# Side-chain substitutions in an antibody against adipose-secreted signaling protein

The starting design is an antibody Fv whose loops lie across the strands of adipose-secreted signaling protein from Aspidochirotida.

Target: MEESKISADVPVTPTKERRRSRTNSRVHFPEDVHDSEIKASHEYNSMIDVNLGFLQTHHVYEVQFTIQDSVKGPVTTSIDRQVIVKSVEAFPTQDGTGHDIVLTVLGHKDGIVNESFKLTSQDDPSLQVTVLLHTKVLGKDQGTPHLKDGIHVIGIEGGDDESESSDASVAME

Starting design: VH: EVQLQQSGPELEKPGASVKISCMASGYTFTDYTMNWVKQSNGKSLEWIGNIILLFDIIRYNQKFKDKATLTVDKSSSTAYMQLKSLTSEDSAVYYCARPLRGGRSNSGMAYWGQGTSVTVSS VL: DIVMTQSPATLSVTPGDRVSLSCRASQSISIKYHWYQQKSHESPRLLIKYGYPLNIPSRFSGSGSGSDFTLSINSVEPEDVGVYYCQNVYQVPFTFGSGTKLEIK

Structure prediction before any mutation:
């Protein structure tokens, strides 16, 4: 029996090497490893989905993540409705494959938020990508969320309680 | 056109207090954070704290929490820092500085005042 | 507090030299760092924000993510004399390094 199958001859495609190096481990990871990262989808139809997980009302956050996108080089940013996103900056990655994104986020109402912003090429304004953010904002007394890596509380709206923003959450991480 | 004009040099005795002003012009004052920085011996830089005016959030370096008090007067577009219980270790140049972009606390201090020299005689 | 360690303390060079200034954070801070230049009798000038150059000559570049950062000048000019500081902007307090003085031999 040697269907010693030519299917064993199927070459590993080289285009998956970066993914394989991250997922190449056949060793099982601990069961609790995985949702701590902000993940951006692959770009599809000039759209990238990003899940921020849970946030709290009246907390001001700085959010950082990286996307891989088709818009090369410097961009301008625009916010469609400004529901929770108060500012966006985008910096070309050093490897030229995408952008590092830094947001300021503040939500006043609890609930699910799906909010978009756009990156537009400074070199060719016809080139755009839209980033769609997904989050659930928790109201008072709905608990304190576990924030994903890249999300930091910078303060509580209208407050001067510096110890919560600097000492408790940031120093332990 | 952005300008941060600080108050003039201060010479004080130990135990006194001083209040340094930083008057902003050429932009919408309340849209930007104001930072304060100490420079000792012409070299050593220390971040003292800031006010994020868009959100009314004040943050201190814990080292300075009992030394410095940060306030603003929005009607005059002026930020203030009061230093209390002065010692010779407080002798330094103090800067106010505004970030490059509004709505952020840590977007880089792109605009600086000229500095205010505080000298505490022993 | 995050400690930012700069080396060397002083760097004496000849115009045209390629130089590298080192900054190390006591923990990972991702891209959340800045570089400043301070010339004699001047306020600091922001050069690099989150590792990205801002309105500065192309001979300057920043590299690194995590805990090790480098400011490079690929052909030093006399006007580059001054003290260079890195700054943590990952978390308060936004600490500075002790500075690297760049001078011409």
């Amino acid at each position: 029996m040697e269907e010693s199958k030519i299917s064993a001859d199927v070459p590993v495609t080289p285009t998956k090497e970066r993914r394989r190096s991250r997922t190449n481990s056949r060793v099982h990871f601990p069961e609790d490893v995985h949702d701590s990262e902000i993940k951006a989808s692959h770009e599809y139809n000039s759209m990238i989905d990003v899940n921020l997980g849970f946030l709290q009302t009246h907390h001001v956050y700085e959010v950082q993540f990286t996307i891989q996108d088709s818009v090369k080089g410097p961009v301008t940013t625009s916010i469609d409705r400004q529901v929770i996103v108060k500012s966006v900056e985008a910096f070309p990655t050093q490897d030229g494959t995408g952008h590092d994104i830094v947001l300021t986020v503040l939500g006043h109402k609890d609930g699910i938020v799906n909010e978009s912003f756009k990156l537009t090429s400074q070199d060719d304004p016809s080139l755009q990508v839209t980033v769609l953010l997904h989050t659930k904002v928790l109201g008072k007394d709905q608990g304190t969320p576990h924030l994903k890596d890249g999300i930091h509380v910078i303060g509580i709206e209208g407050g001067d309680d510096e110890s919560e923003s600097s000492d408790a959450s940031v120093a332990m991480e | 056109e952005v300008q941060l004009q600080q108050s003039g040099p201060e010479l004080e005795k130990p135990g006194a207090s001083v209040k340094i002003s930083c008057m902003a012009s050429g932009y919408t004052f309340t849209d930007y954070t104001m930072n304060w920085v100490k420079q000792s011996n012409g070299k050593s830089l220390e971040w003292i704290g800031n006010i994020i005016l868009l959100f009314d959030i004040i943050r201190y370096n814990q080292k300075f929490k009992d030394k410095a008090t940060l306030t603003v007067d929005k009607s005059s577009s002026t930020a203030y820092m009061q230093l209390k219980s002065l010692t010779s270790e407080d002798s330094a140049v103090y800067y106010c500085a505004r970030p490059l972009r509004g709505g952020r606390s840590n977007s880089g201090m792109a605009y600086w005042g000229q500095g205010t020299s505080v000298t505490v005689s022993s | 507090d995050i400690v930012m360690t700069q080396s060397p303390a002083t760097l004496s060079v000849t115009p045209g030299d390629r130089v590298s200034l080192s900054c190390r954070a006591s923990q990972s801070i991702s891209i959340k760092y800045h570089w400043y230049q301070q010339k004699s009798h001047e306020s600091p000038r922001l050069l690099i924000k989150y590792g990205y150059p801002l309105n500065i000559p192309s001979r300057f570049s920043g590299s690194g993510s995590g805990s090790d950062f480098t400011l490079s000048i690929n052909s030093v000019e006399p006007e580059d004399v001054g003290v260079y500081y890195c700054q943590n902007v990952y978390q308060v307090p936004f600490t500075f390094g002790s500075g690297t003085k760049l001078e011409i031999k």

Numbering runs sequentially along each chain. Heavy-chain F55 and I57 rest on target V60, while heavy-chain CDR-H3 reaches the acidic E62 and E89. Light-chain K32 and K49 form salt bridges with those glutamates, and light-chain Y50 and Y52 lie against target F91. All structures and changes in binding described here are computed, not measured.

Each variant is built on, and compared with, the current lead, initially this design.

## Light-chain I31G

I31G scores far below the starting design. The isoleucine in CDR-L1 packs against target D100, and with glycine no reliable pose emerges. Removing the side chain probably costs that packing and loosens the loop.

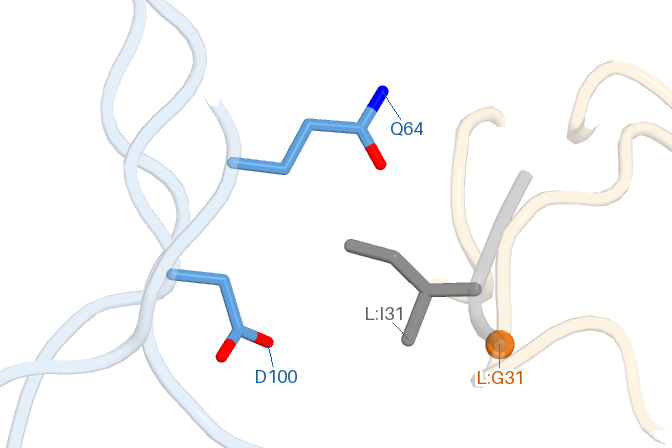
Light-chain I31G near target Q64 and D100, with the old side chain gray, the new one orange and target residues blue. Here and below, any dashes link polar atoms that lie close in one sampled model; only those that persist from model to model count as bonds in the text.

## Heavy-chain I58L

I58L leaves predicted binding essentially unchanged and is not kept. In CDR-H2, isoleucine has no consistent target contact, whereas leucine reaches target V170. The pose shifts and heavy-chain R101 loses its salt bridge to E89, so gain and loss may cancel.

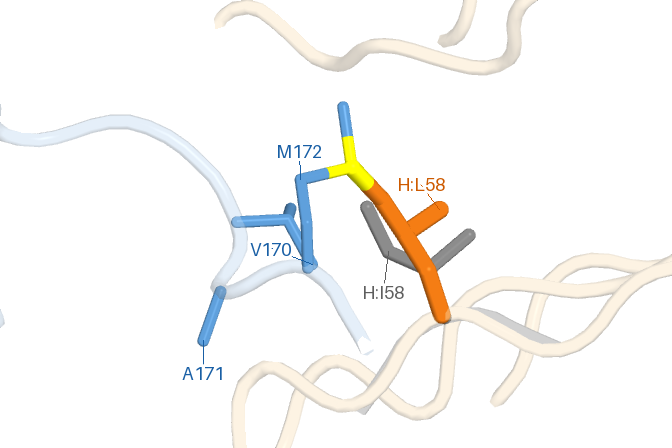
Heavy-chain I58L near target V170, A171 and M172, with the old binder overlaid on the new pose.

## Light-chain Y50F

Y50F scores level with the current lead, so tyrosine stays. Despite a shift in pose, either CDR-L2 ring packs against target F91 and V102, suggesting that the hydroxyl adds little at this stage.

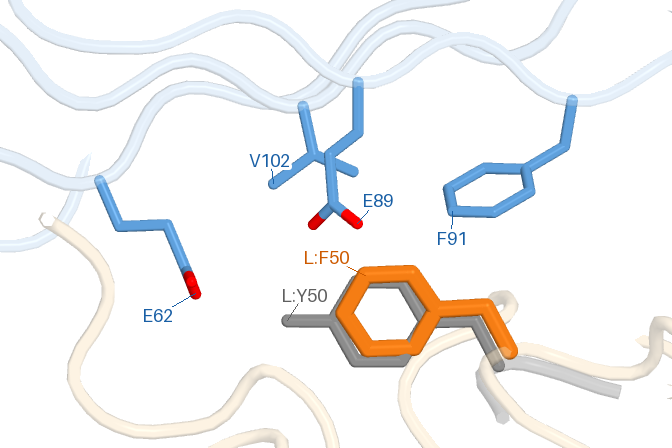
Light-chain Y50F with target E62, E89, F91 and V102.

## Light-chain V92I

No real change in affinity is expected from V92I, and valine is retained. The pose moves, but neither side chain at this CDR-L3 position engages the target consistently, so the extra carbon apparently has nothing to do.

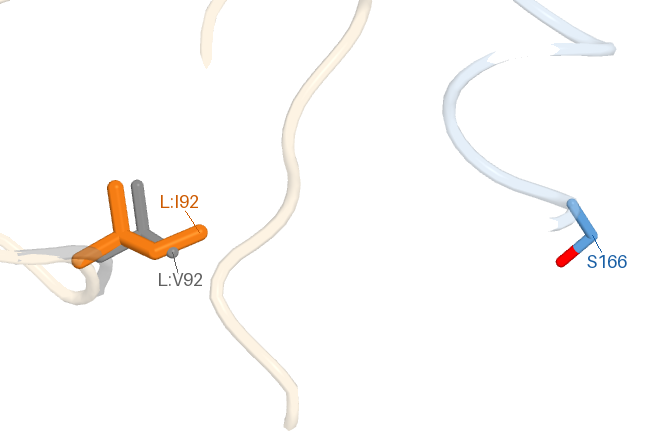
Light-chain V92I near target S166.

## Heavy-chain R59H

R59H is predicted to diminish binding sharply. The arginine in CDR-H2 only grazes target I154, yet histidine yields no trustworthy pose. So light a contact does not explain the loss, although arginine's reach and charge may suit this acidic target.

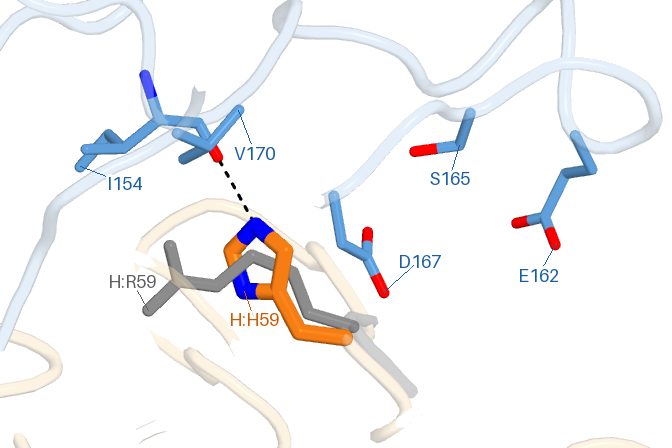
Heavy-chain R59H with target I154, E162, S165, D167 and V170.

## Heavy-chain G103Y

G103Y falls far below the current lead. The glycine's backbone hydrogen-bonds to target T104, and with tyrosine the complex cannot be placed with confidence. A bulky ring may be incompatible with the shape CDR-H3 takes here.

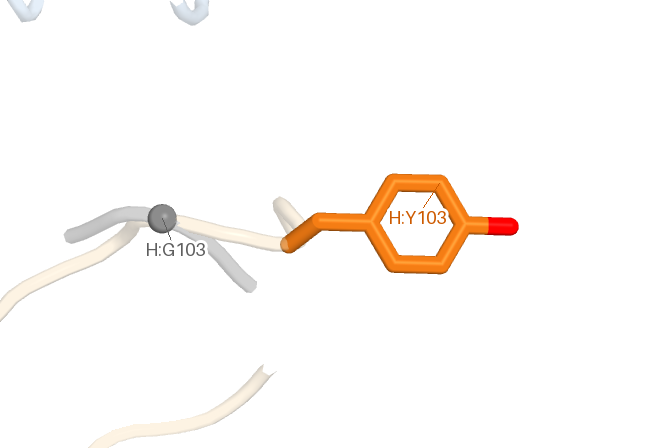
Heavy-chain G103Y overlaid on the earlier design's pose, with no target residue near enough to draw.

## Heavy-chain L100D

L100D is expected to enhance affinity and becomes the current lead. Leucine at this CDR-H3 position makes no lasting target contact, while aspartate sits near target E89, a like charge that would ordinarily repel it. The pose shifts, but the contacts do not account for the gain.

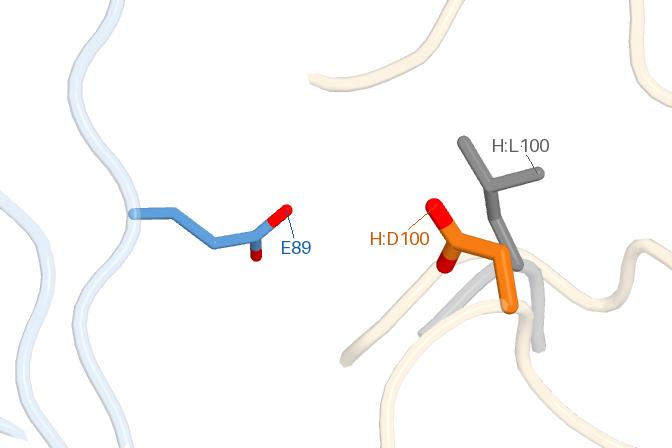
Heavy-chain L100D beside target E89.

## Heavy-chain I57V

I57V scores far below the new lead. In CDR-H2, isoleucine packs against target V60, G155 and I156, whereas valine gives no dependable pose. Although only one carbon shorter, valine may be too small to fill this nonpolar patch.

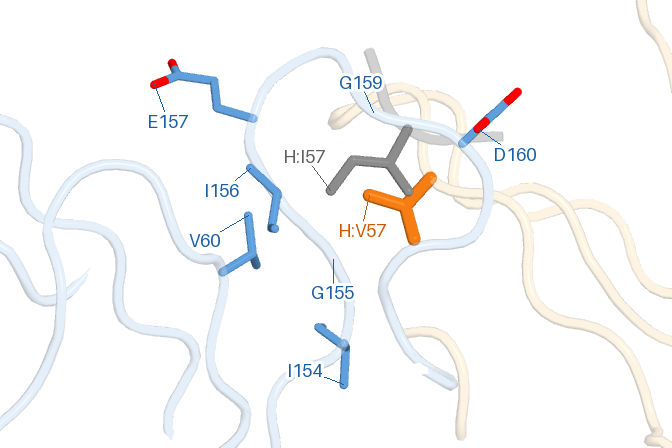
Heavy-chain I57V among target V60, I154, G155 and I156.

## Heavy-chain S105T

S105T is predicted to boost binding and is carried forward with L100D. Serine in CDR-H3 merely brushes target I154, while threonine packs against it, plausibly through its added methyl group. The gain comes even though the pose shifts, heavy-chain R104 leaves target V102, and light-chain Y52 loses a hydrogen bond to target D100.

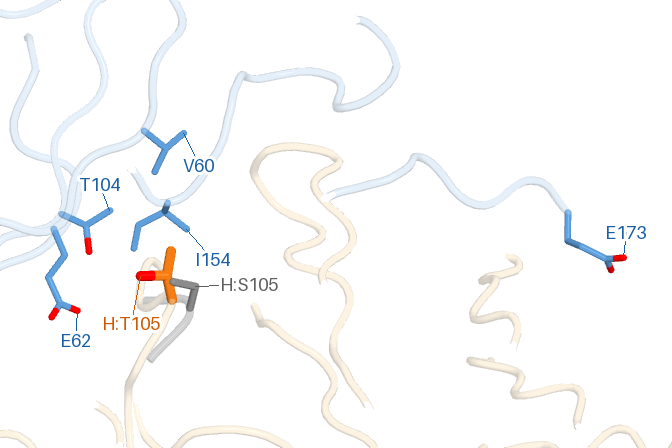
Heavy-chain S105T with target V60, E62, T104 and I154.

## Light-chain Y50W

Y50W is expected to reduce affinity greatly. Tryptophan contacts target F91 and V102 just as tyrosine does, but the pose moves. The light chain gains contacts with target P74 and Q94, while heavy-chain F55 loses a backbone hydrogen bond to target G158. Since phenylalanine is tolerated, the larger ring probably pushes the antibody out of position.

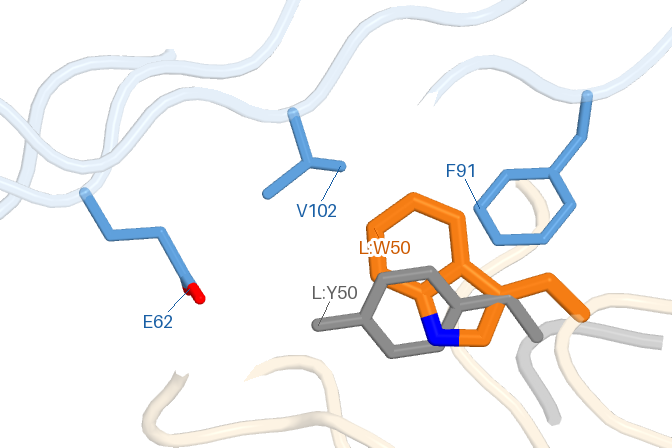
Light-chain Y50W with target E62, F91 and V102.

## Heavy-chain R104S

R104S scores far above the current lead and replaces it. The CDR-H3 arginine packs against target S87 and E89 and forms a salt bridge with the latter; serine only skims these residues and target T104.

In the shifted pose, heavy-chain S107 hydrogen-bonds to E89, light-chain K49 packs against it, and light-chain K32 hydrogen-bonds to target H152. Removing a long side chain seems to let its neighbors settle better, outweighing the lost salt bridge.

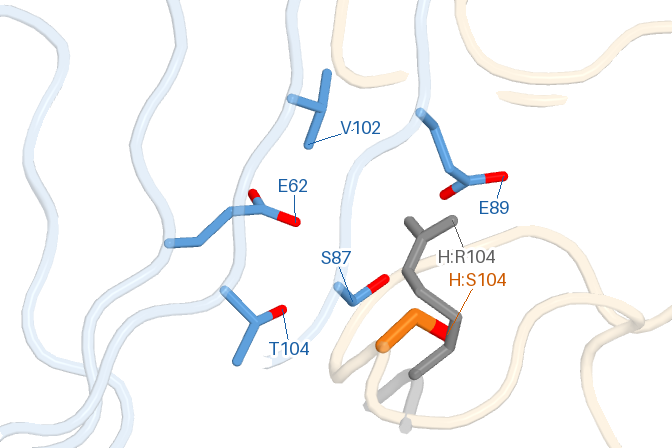
Heavy-chain R104S with target S87, E89, V102 and T104.

## Heavy-chain F55I

A steep drop in predicted binding follows F55I. Phenylalanine in CDR-H2 spans target V60, K86, T104 and L106, and its backbone hydrogen-bonds to G158. Isoleucine keeps only V60. The pose shifts, and heavy-chain D56, I57 and R59 also lose contacts, although heavy-chain R101 gains a hydrogen bond to the backbone of target V88. The broad, flat ring appears to anchor the whole loop.

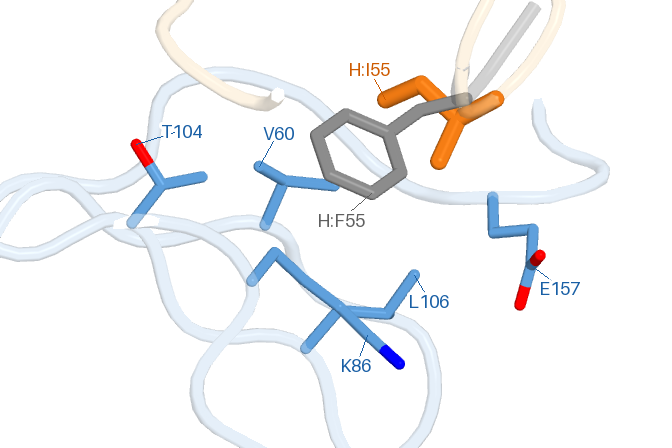
Heavy-chain F55I with target V60, K86, T104 and L106.

## Heavy-chain G103S

G103S scores below the current lead. Serine preserves the backbone hydrogen bond to target T104, but heavy-chain S107 and light-chain K49 lose their hydrogen bond and packing, respectively, with E89. Taken with G103Y, this suggests that the loop needs glycine's small size or backbone freedom.

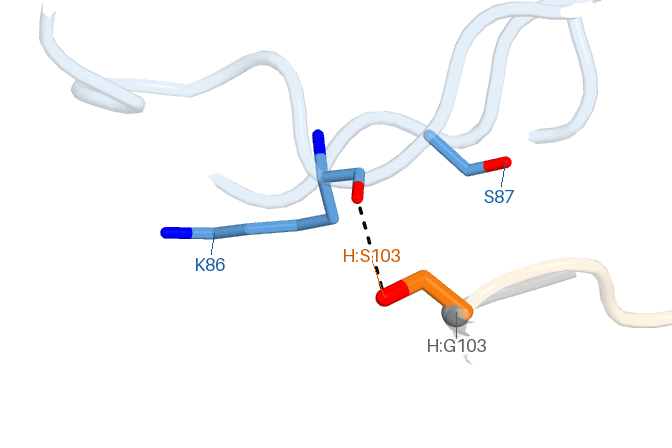
Heavy-chain G103S near target K86 and S87.

## Light-chain Y52M

Y52M is predicted to diminish binding. Tyrosine in CDR-L2 covers target F91 and P92, while methionine reaches only F91. Light-chain K32 and Y50 also lose hydrogen bonds to target H152 and E62, and light-chain K49 stops packing against E89. A rigid ring probably braces this edge better than a flexible chain.

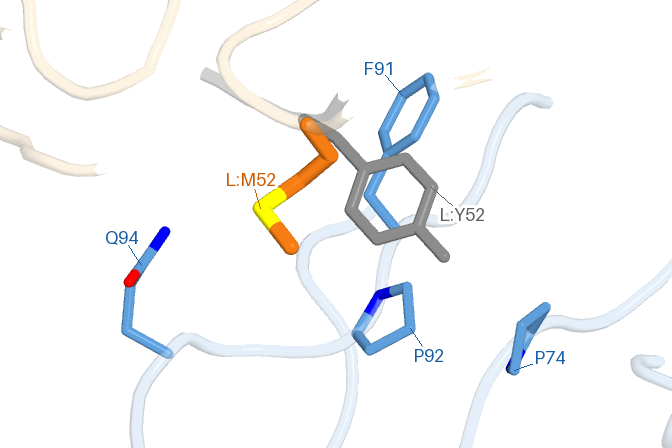
Light-chain Y52M with target P74, F91, P92 and Q94.

## Heavy-chain N106R

With N106R, expected affinity is greatly reduced. Asparagine in CDR-H3 packs against target E62 and hydrogen-bonds to it; arginine keeps the packing and forms a salt bridge. Heavy-chain R101 gains a hydrogen bond to target V88, but heavy-chain D56 loses its backbone bond to G159 and light-chain K49 its packing on E89. Accommodating the longer side chain may cost more than the charge pairing returns.

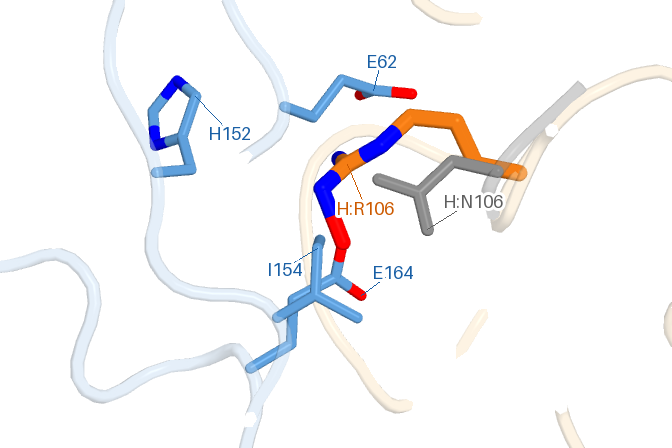
Heavy-chain N106R with target E62, H152, I154 and E164.

## Light-chain I31T

I31T scores far below the current lead. Isoleucine now packs against target Q64 and D100, whereas threonine scarcely reaches Q64. Light-chain S30 loses its hydrogen bond to Q64, and heavy-chain R59 and N106 lose packing, despite new bonds from heavy-chain R101 to target V88 and E89. As with glycine, the likely problem is too little nonpolar bulk.

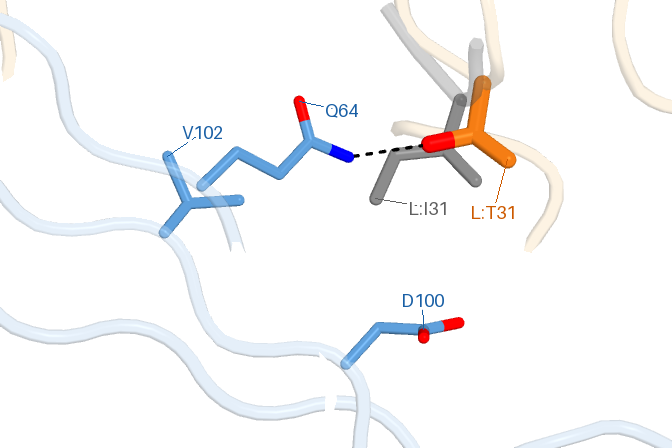
Light-chain I31T with target Q64, D100 and V102.

## The final lead

The best design carries heavy-chain L100D/R104S/S105T, all in CDR-H3. It scores far above the starting design, and its interface is predicted with confidence.

Final design: VH: EVQLQQSGPELEKPGASVKISCMASGYTFTDYTMNWVKQSNGKSLEWIGNIILLFDIIRYNQKFKDKATLTVDKSSSTAYMQLKSLTSEDSAVYYCARPDRGGSTNSGMAYWGQGTSVTVSS VL: DIVMTQSPATLSVTPGDRVSLSCRASQSISIKYHWYQQKSHESPRLLIKYGYPLNIPSRFSGSGSGSDFTLSINSVEPEDVGVYYCQNVYQVPFTFGSGTKLEIK

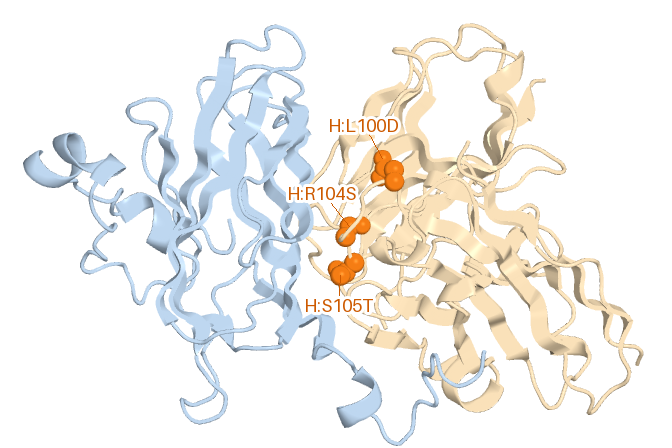
The final complex, with the target pale blue, the binder pale orange and side chains that differ from the start as orange spheres.

## What this target wants from a binder

The predictions favor well-fitted packing on both chains. Around target V60, that means an aromatic ring at heavy-chain 55 and isoleucine at 57, with arginine retained at 59. Target F91 suits aromatic rings at light-chain 50 and 52, though tryptophan at 50 appears too large. Light-chain 31 does best with isoleucine against target Q64 and D100.

In heavy-chain CDR-H3, the models prefer compact residues: glycine at 103, serine at 104, threonine at 105 against target I154, and asparagine at 106 against E62. Aspartate at heavy-chain 100 is also favored, for reasons the contacts leave unclear. Light-chain K32 and K49 supply salt bridges to target E62 and E89, although neither is varied here.

The predictions argue against shrinking the packing residues, giving heavy-chain 103 a side chain, or placing arginine at heavy-chain 104 or 106 simply because a glutamate is nearby. On this surface, a salt bridge seems worthwhile only if the surrounding loops still fit.